Designing an antibody against HypC

The target is HypC, a small protein that helps assemble hydrogenase enzymes. The binder is an antibody Fv with a heavy and a light chain.

Target sequence: MCLAIPMKVLKIEGSTGTLEIGGIQRTADLSLVEDVSIGDYVVVHAGFAISKTNEEEAKKTLELFDEIVEKSKENYF

Starting design: VH: QVQLQESGPGLVKPSETLSLTCTVSGGSISEGPLLWTWIRQSPGKGLEWIGHITRRGVTRYNPSLKSRLTISIDTSKTQFSLKLSSVTAADTAIYYCVRMDLLPMDGIWGQGTMVTVSS VL: DIQMTQSPSSLSASVGDRVTITCQASQDIGFFLNWYQQKPGKAPKLLIYDVFNLQTGVPSRFSGSGSGTDFTFTISSLQPEDIATYFCQHMDPDYSAFGGGTKVEIK

Modelled complex:
Amino acid sequence: MCLAIPMKVLKIEGSTGTLEIGGIQRTADLSLVEDVSIGDYVVVHAGFAISKTNEEEAKKTLELFDEIVEKSKENYF
Amino acid sequence: QVQLQESGPGLVKPSETLSLTCTVSGGSISEGPLLWTWIRQSPGKGLEWIGHITRRGVTRYNPSLKSRLTISIDTSKTQFSLKLSSVTAADTAIYYCVRMDLLPMDGIWGQGTMVTVSS
Amino acid sequence: DIQMTQSPSSLSASVGDRVTITCQASQDIGFFLNWYQQKPGKAPKLLIYDVFNLQTGVPSRFSGSGSGTDFTFTISSLQPEDIATYFCQHMDPDYSAFGGGTKVEIK
Repeated sequence: MCLAIPMKVLKIEGSTGTLEIGGIQRTADLSLVEDVSIGDYVVVHAGFAISKTNEEEAKKTLELFDEIVEKSKENYF
Repeated sequence: QVQLQESGPGLVKPSETLSLTCTVSGGSISEGPLLWTWIRQSPGKGLEWIGHITRRGVTRYNPSLKSRLTISIDTSKTQFSLKLSSVTAADTAIYYCVRMDLLPMDGIWGQGTMVTVSS
Repeated sequence: DIQMTQSPSSLSASVGDRVTITCQASQDIGFFLNWYQQKPGKAPKLLIYDVFNLQTGVPSRFSGSGSGTDFTFTISSLQPEDIATYFCQHMDPDYSAFGGGTKVEIK
């Protein structure tokens, strides 16, 4: 599944961020996005933060992913 | 219609510095998740990533080339460049500049420029 | 560093044949693998990104599958215009690696 995934910024070290969504932590390159702060939400693709978003939009995106995951579990082939 | 064009000498002597410029035309430096990238291809070999630079000047280099490599960008001139010092015959290749877009995933490639390292 | 091992290095097939090319990553790269087509004298062209996604204008006979370390590129029915060299690529912020390429020819 090729998806740009929203994540919350927990820590920033230079141009690298530690990000989190649903208990999962990942690092990402923040160099493509301006003015990122701890607590911001970013959209991540291929290890790069590619845009800023907000908590409300991130939750909507995650609700769609959860629905897809639940359907995938039902179709266990 | 964005186009990328490589320019620079086609022949470089061993131990000298290879210097290339990529000129972006058909548009301005655009916003977005763009990696301004150099890739080379040796005759008879596959593709090798050299490195990239972001609009803000942040670079990442192939570890095998890092000690000899500088990539820079001039957003006001819509150009980015490559300098590779202390070249040898192993650096003979076709050099491409590429705009890598990460959303949607896409690449705009220059036509490539042949660089030969020879005495 | 991540190494991409692509096989075969070349193949010959007839028009209409199913063609399969594989790439193996030296470590788990998730779904972040792309496929390119390069015709002689031209720059590579992105066909498939993130394993499954066909780039705009790419015919449906091209497809990809896999995840983690093992990936497959398939041409379901080879056409004369598909003569080219095909490359896989992985990209992340610290490194980008290409497979060695597969030259596809018509018998």

The site combines strands and loops. It offers a hydrophobic patch of Leu32, Phe48 and Ile50, the acidic side chains of Asp29 and Glu34, polar Ser31, and a stretch running from His45 to Gly47. Residues are numbered sequentially along each chain, not by an antibody numbering scheme. Binder residues are labelled heavy or light, and the others belong to HypC.

Every structure and binding outcome here is computed, and none comes from a measurement. Each mutant is made from the working design, the best so far, and is compared with it.

1. Light Phe32, in CDR-L1, rests against the target's His45 and Ala46. How does light F32L alter the way the binder recognises HypC? Prediction: recognition is essentially unchanged. Leucine keeps the contact with Ala46 but no longer reaches His45, which suggests that the aromatic ring adds little that a smaller hydrophobic side chain cannot supply. The starting sequence remains the working design.

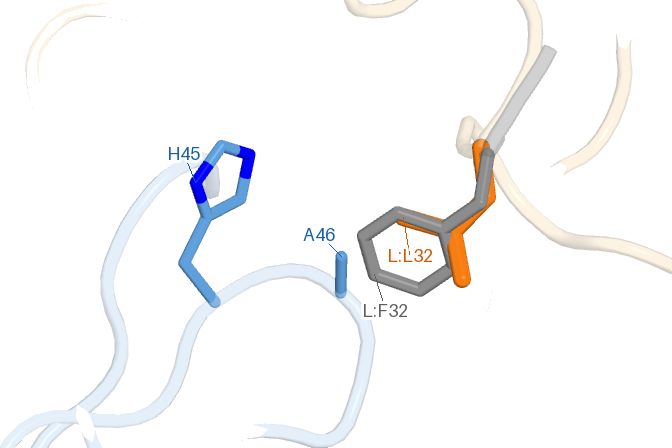
Light F32L beside target His45 and Ala46, with the old side chain in gray, the new one in orange and target residues in blue. In every panel, a dashed line is a polar contact in that particular model; the description keeps to bonds found in a majority of the models.

2. Light Tyr49 is a framework residue with no lasting contact with the target. What does light Y49L do to complex formation? Prediction: complex formation is disfavoured. The mutant cannot be placed reliably on HypC, and no lost tyrosine contact explains why. One possibility is that the ring supports neighbouring light Asp50, which hydrogen-bonds to the target's His45. Tyrosine stays.

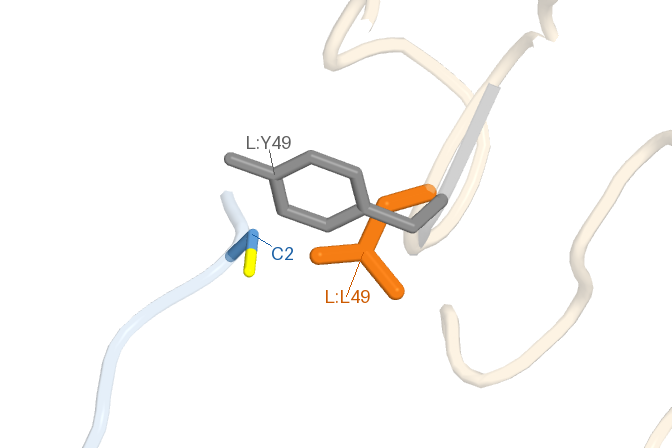
Light Y49L near target Cys2, with the mutant laid onto the working design's pose.

3. Heavy Pro33, in CDR-H1, lies against the target's Ile50. Is heavy P33V good or bad for binding? Prediction: very bad. No dependable binding arrangement emerges. Valine is hydrophobic and similar in size, so the likely loss is proline's ring, which restrains the backbone and may hold the loop in shape. The replacement is discarded.

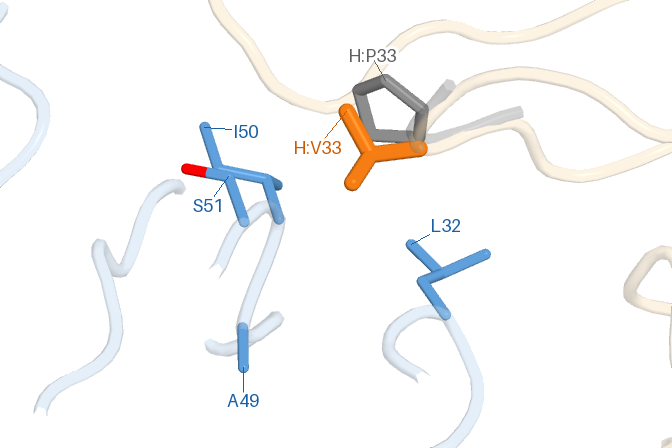
Heavy P33V overlaid on the working design's pose, with target Leu32, Ala49, Ile50 and Ser51.

4. Heavy Thr54, in CDR-H2, touches the target's Leu32. How does heavy T54Q affect recognition? Prediction: recognition improves. Glutamine keeps the Leu32 contact, and it also rests against Ser31 and hydrogen-bonds to it. Its length and polar tip probably suit this border between hydrophobic and polar surface.

The surroundings adjust too. The salt bridge to Glu34 passes from heavy Arg55 to heavy Arg56, which gives up its hydrogen bond to the Val33 backbone, and heavy His52 leaves Phe48. This mutant becomes the working design.

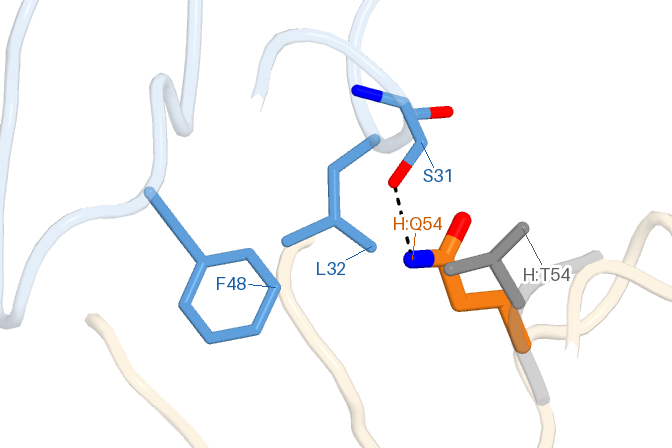
Heavy T54Q with target Ser31, Leu32 and Phe48.

5. Heavy Gly32, in CDR-H1, only grazes the target's Leu32. What happens to complex formation with heavy G32Q? Prediction: complex formation is disfavoured. The glutamine finds no stable partner. Heavy Leu35 loses Leu32, and light Asp50 no longer nestles against Leu3 and His45, although light Tyr49 gains Cys2. Glycine allows backbone angles that other residues resist, so adding a side chain may disturb the loop and shift the fit. Glycine is retained.

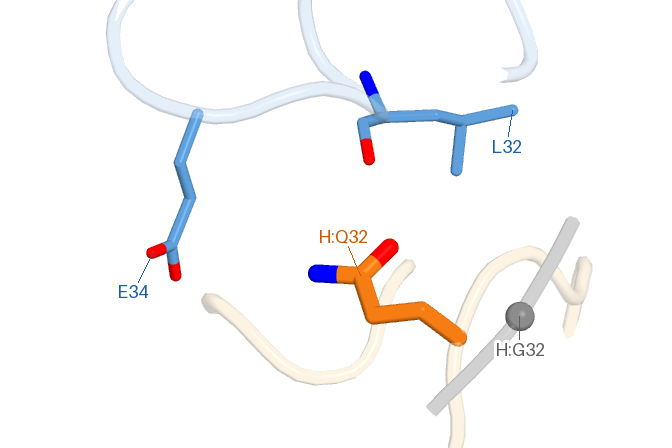
Heavy G32Q with target Leu32 and Glu34.

6. Heavy Leu34, also in CDR-H1, makes only glancing contact with the target's Leu32. Would heavy L34N be good or bad for binding? Prediction: bad. Asparagine skims Leu32 just as leucine does, so the contacts do not account for the decline. The leucine may support the loop from within the antibody, a job for which a polar amide is poorly suited. The working design keeps Leu34.

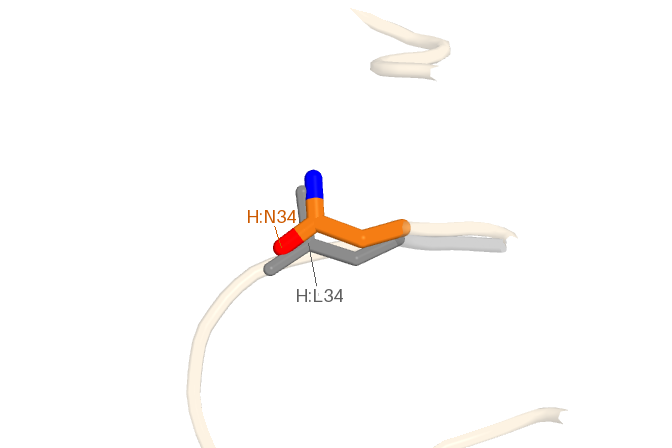
Heavy L34N, with no target residue close enough to be drawn.

7. With heavy Gln54 in place, light Phe32 touches the target's Leu3 as well as His45 and Ala46. How does light F32L alter recognition in this setting? Prediction: recognition stays about the same. Leucine holds only Ala46. Light Phe31 and light Asp50 also lose touch with Leu3, and the latter no longer presses against His45. These contacts appear dispensable here, but with no clear gain the replacement is not adopted.

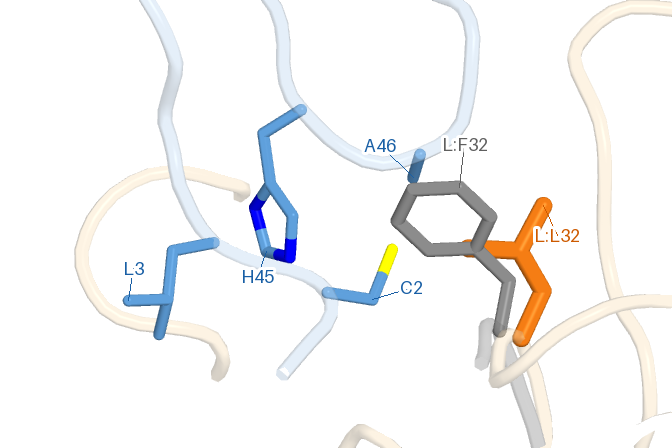
Light F32L with target Cys2, Leu3, His45 and Ala46.

8. Light Met91, in CDR-L3, just brushes the target's Ala46. What is the effect of light M91W on complex formation? Prediction: complex formation is strongly disfavoured. The modelled complex has no trustworthy orientation. A faint contact need not mean spare room: tryptophan is bulky and rigid, and it may crowd a space that flexible methionine can fit. Methionine stays.

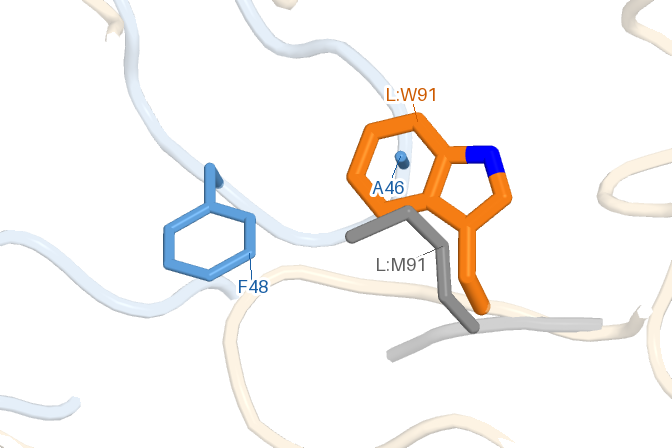
Light M91W superimposed on the working design's pose, near target Ala46 and Phe48.

9. Heavy Leu35, in CDR-H1, sits against the target's Leu32 and Phe48, while light Phe32 meets Leu3, His45 and Ala46. Is heavy L35F/light F32V good or bad for binding? Prediction: very bad. The binder's position on HypC becomes uncertain. A larger ring at heavy 35 could crowd the hydrophobic patch, and a short, branched valine at light 32 could fit less well than leucine. Neither is tested alone, so the blame cannot be assigned, and both are dropped.

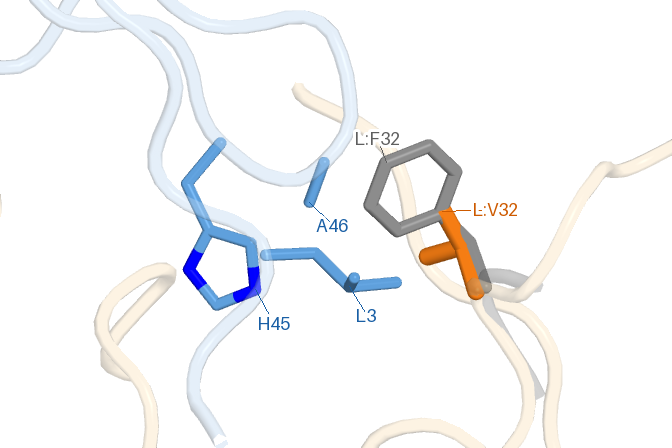
Light F32V near target Leu3, His45 and Ala46, with the mutant laid onto the working design's pose.

10. Heavy Pro33 touches the target's Ile50. Heavy Leu102, in CDR-H3, contacts Phe48 and Ile50 and hydrogen-bonds to His45 through its backbone. How does heavy P33N/L102M change recognition? Prediction: recognition worsens. Asparagine stays against Ile50 and adds a hydrogen bond to its backbone. Methionine keeps Phe48 and the His45 bond but loses Ile50.

Elsewhere, heavy Arg55 regains its salt bridge to Glu34, while heavy Leu35 parts from Leu32, light Phe32 from His45 and light Asp50 from Leu3. The new polar bonds seem not to compensate for a looser fit, though the two replacements cannot be judged separately. Neither is kept.

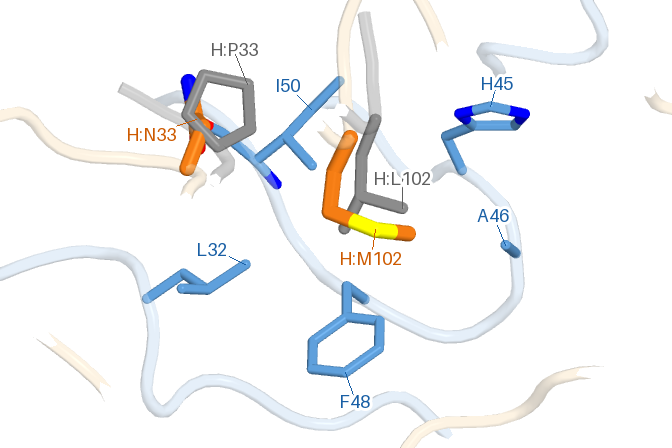
Heavy P33N/L102M with target Leu32, His45, Ala46, Phe48 and Ile50.

11. Light Phe32 contacts the target's Leu3, His45 and Ala46, and light Pro93, in CDR-L3, lies against Asp29, Gly47 and Phe48. What does light F32L/P93S do to complex formation? Prediction: complex formation is favoured. Leucine again touches only Ala46. Serine preserves proline's contacts and adds a backbone-to-backbone hydrogen bond with Ala46, while heavy Arg60 loses its hydrogen bond to Ser15 and light Phe31 leaves Leu3.

Light F32L alone makes little difference to this same working design, so the serine probably supplies the gain, at least alongside leucine. Unlike proline, it has a backbone NH available for hydrogen bonding. Both replacements enter the working design.

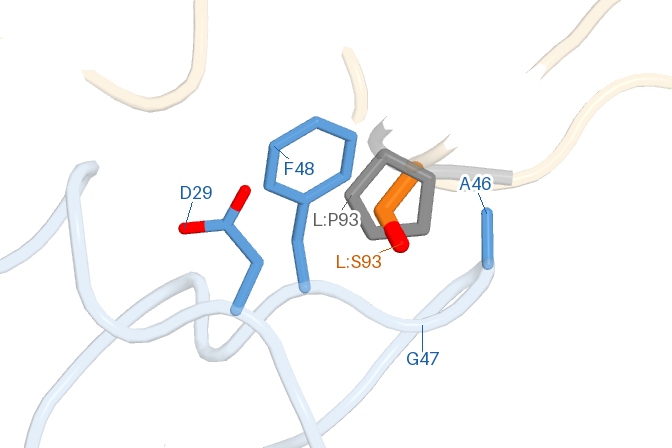
Light P93S with target Asp29, Ala46, Gly47 and Phe48.

12. Light Phe31, in CDR-L1, now has no persistent contact with the target. Is light F31L good or bad for binding? Prediction: neither good nor bad. Leucine merely skims Asn75 and Phe77 at the target's C-terminal end. Swapping one hydrophobic residue for another at this margin apparently costs little and gains little. Phenylalanine remains.

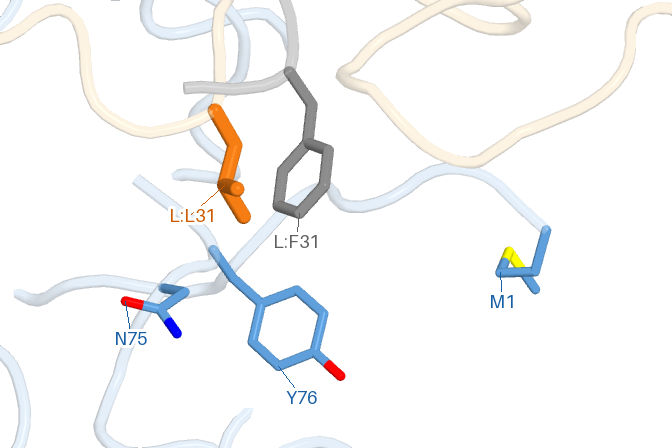
Light F31L with target Met1, Asn75 and Tyr76.

13. Heavy Leu103, in CDR-H3, leans on the target's Ile50. How does heavy L103R alter recognition? Prediction: recognition improves. Arginine keeps the Ile50 contact, plausibly through the hydrocarbon part of its side chain, and forms no salt bridge. The gains appear elsewhere: the backbone of heavy Pro104 hydrogen-bonds to His45, and light Phe31 settles against Tyr76. The benefit may therefore come from a small adjustment in how the loops sit. Arginine joins the working design.

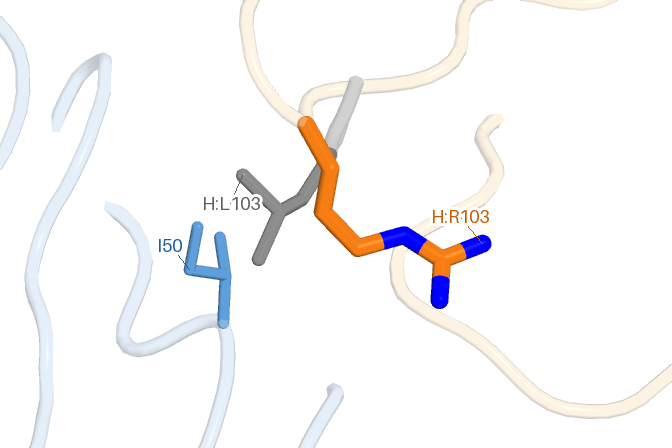
Heavy L103R with target Ile50.

14. Heavy Gly32 still makes only slight contact with the target's Leu32. How does heavy G32Q affect complex formation in the present working design? Prediction: complex formation is strongly disfavoured. Yet glutamine now touches Leu32 and hydrogen-bonds to its backbone, heavy Pro33 also reaches Leu32, and heavy Arg55 forms a salt bridge with Glu34. Heavy Glu31 even ends its unfavourable approach to the like-charged Glu34.

Light Phe31 does lose Tyr76, but the contacts hardly explain so large a decline. Strain in a loop that needs glycine is again a plausible cause. The mutant is set aside.

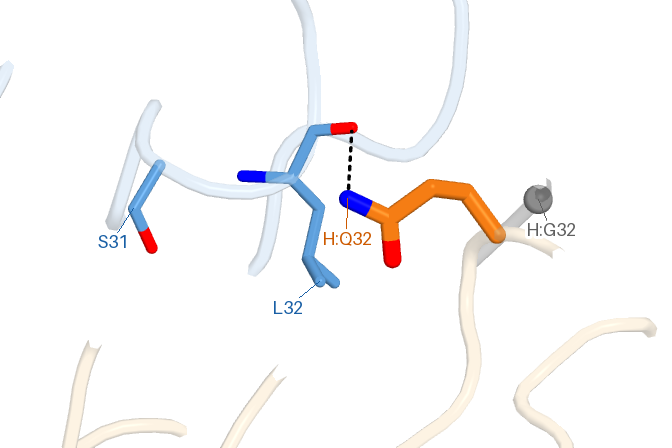
Heavy G32Q with target Ser31 and Leu32.

15. Heavy Gly32 grazes the target's Leu32, and heavy Pro33 rests on Ile50. Is heavy G32Q/P33N good or bad for binding? Prediction: bad. Glutamine only brushes Leu32, Val33 and Glu34, while asparagine touches Ile50 and hydrogen-bonds to its backbone. As before, heavy Arg55 pairs with Glu34, heavy Glu31 is no longer close to it, and light Phe31 loses Tyr76. The decline is milder than with heavy G32Q alone, perhaps because removing proline lets the loop accommodate glutamine more easily. The original glycine and proline stay.

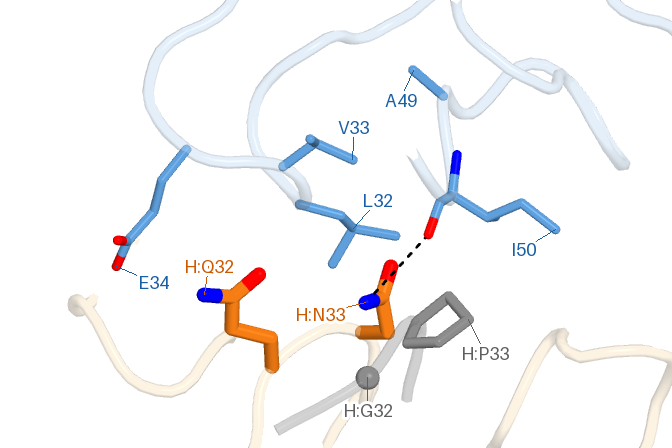
Heavy G32Q/P33N with target Leu32, Val33, Glu34, Ala49 and Ile50.

16. Heavy Leu34 remains at the fringe of the target's Leu32. How does heavy L34N alter recognition now? Prediction: recognition worsens. Asparagine makes the same faint contact, and the mutant fares worse even though heavy Glu31 no longer sits close to Glu34. This again points to a supporting role for leucine within the antibody. The working design is unchanged.

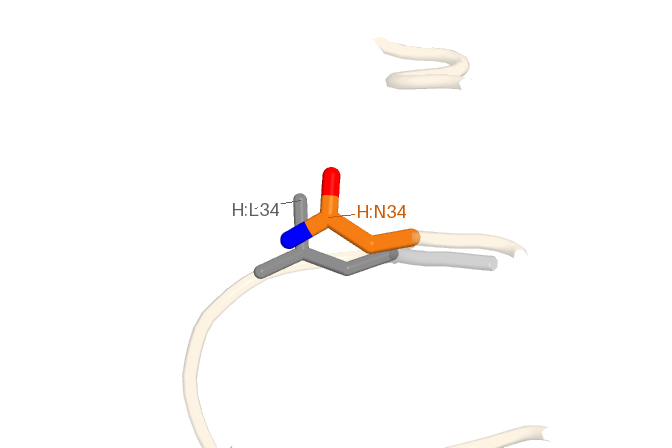
Heavy L34N, with no target residue near enough to show.

The best design is mutant 13, carrying heavy T54Q/L103R and light F32L/P93S. It is predicted to bind far better than the starting design, and its interface is modelled with confidence.

Final design: VH: QVQLQESGPGLVKPSETLSLTCTVSGGSISEGPLLWTWIRQSPGKGLEWIGHIQRRGVTRYNPSLKSRLTISIDTSKTQFSLKLSSVTAADTAIYYCVRMDLRPMDGIWGQGTMVTVSS VL: DIQMTQSPSSLSASVGDRVTITCQASQDIGFLLNWYQQKPGKAPKLLIYDVFNLQTGVPSRFSGSGSGTDFTFTISSLQPEDIATYFCQHMDSDYSAFGGGTKVEIK

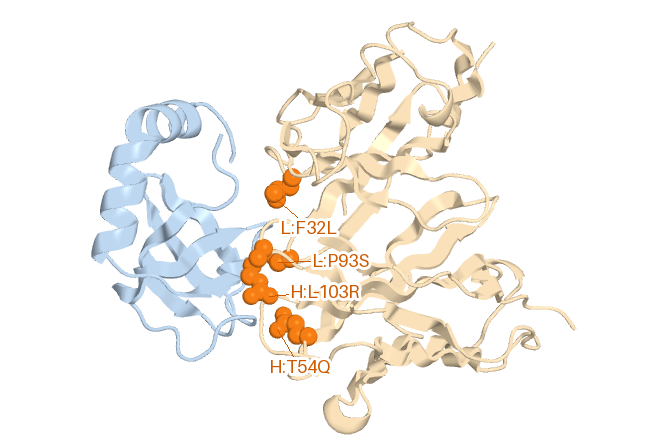
The whole final complex, with HypC in pale blue, the binder in pale orange and the side chains that differ from the start as orange spheres.

What does HypC want from a binder? The predictions favour compact hydrophobic cover for its Leu32, Phe48 and Ile50, supplied by heavy Pro33, Leu35 and Leu102, with a long arginine at heavy 103 also lying against Ile50. Around that patch, they favour glutamine at heavy 54 to reach Ser31, and the modelled interface pairs heavy Arg56 with Glu34 and heavy Arg60 with Asp29.

The target's His45 and Ala46 call for hydrogen-bond partners: light Asp50 and the backbones of heavy Leu102 and Pro104 for the histidine, and the backbone of light Ser93 for the alanine. Light positions 31 and 32 tolerate either phenylalanine or leucine.

The predictions argue against tryptophan at light 91, valine at heavy 33, and the tested pairs heavy L35F/light F32V and heavy P33N/L102M. They also favour keeping heavy Gly32, heavy Leu34 and light Tyr49, which hardly touch HypC but may shape the loops that do. An added hydrogen bond or salt bridge is no guarantee of better predicted binding when it comes at the expense of that shape.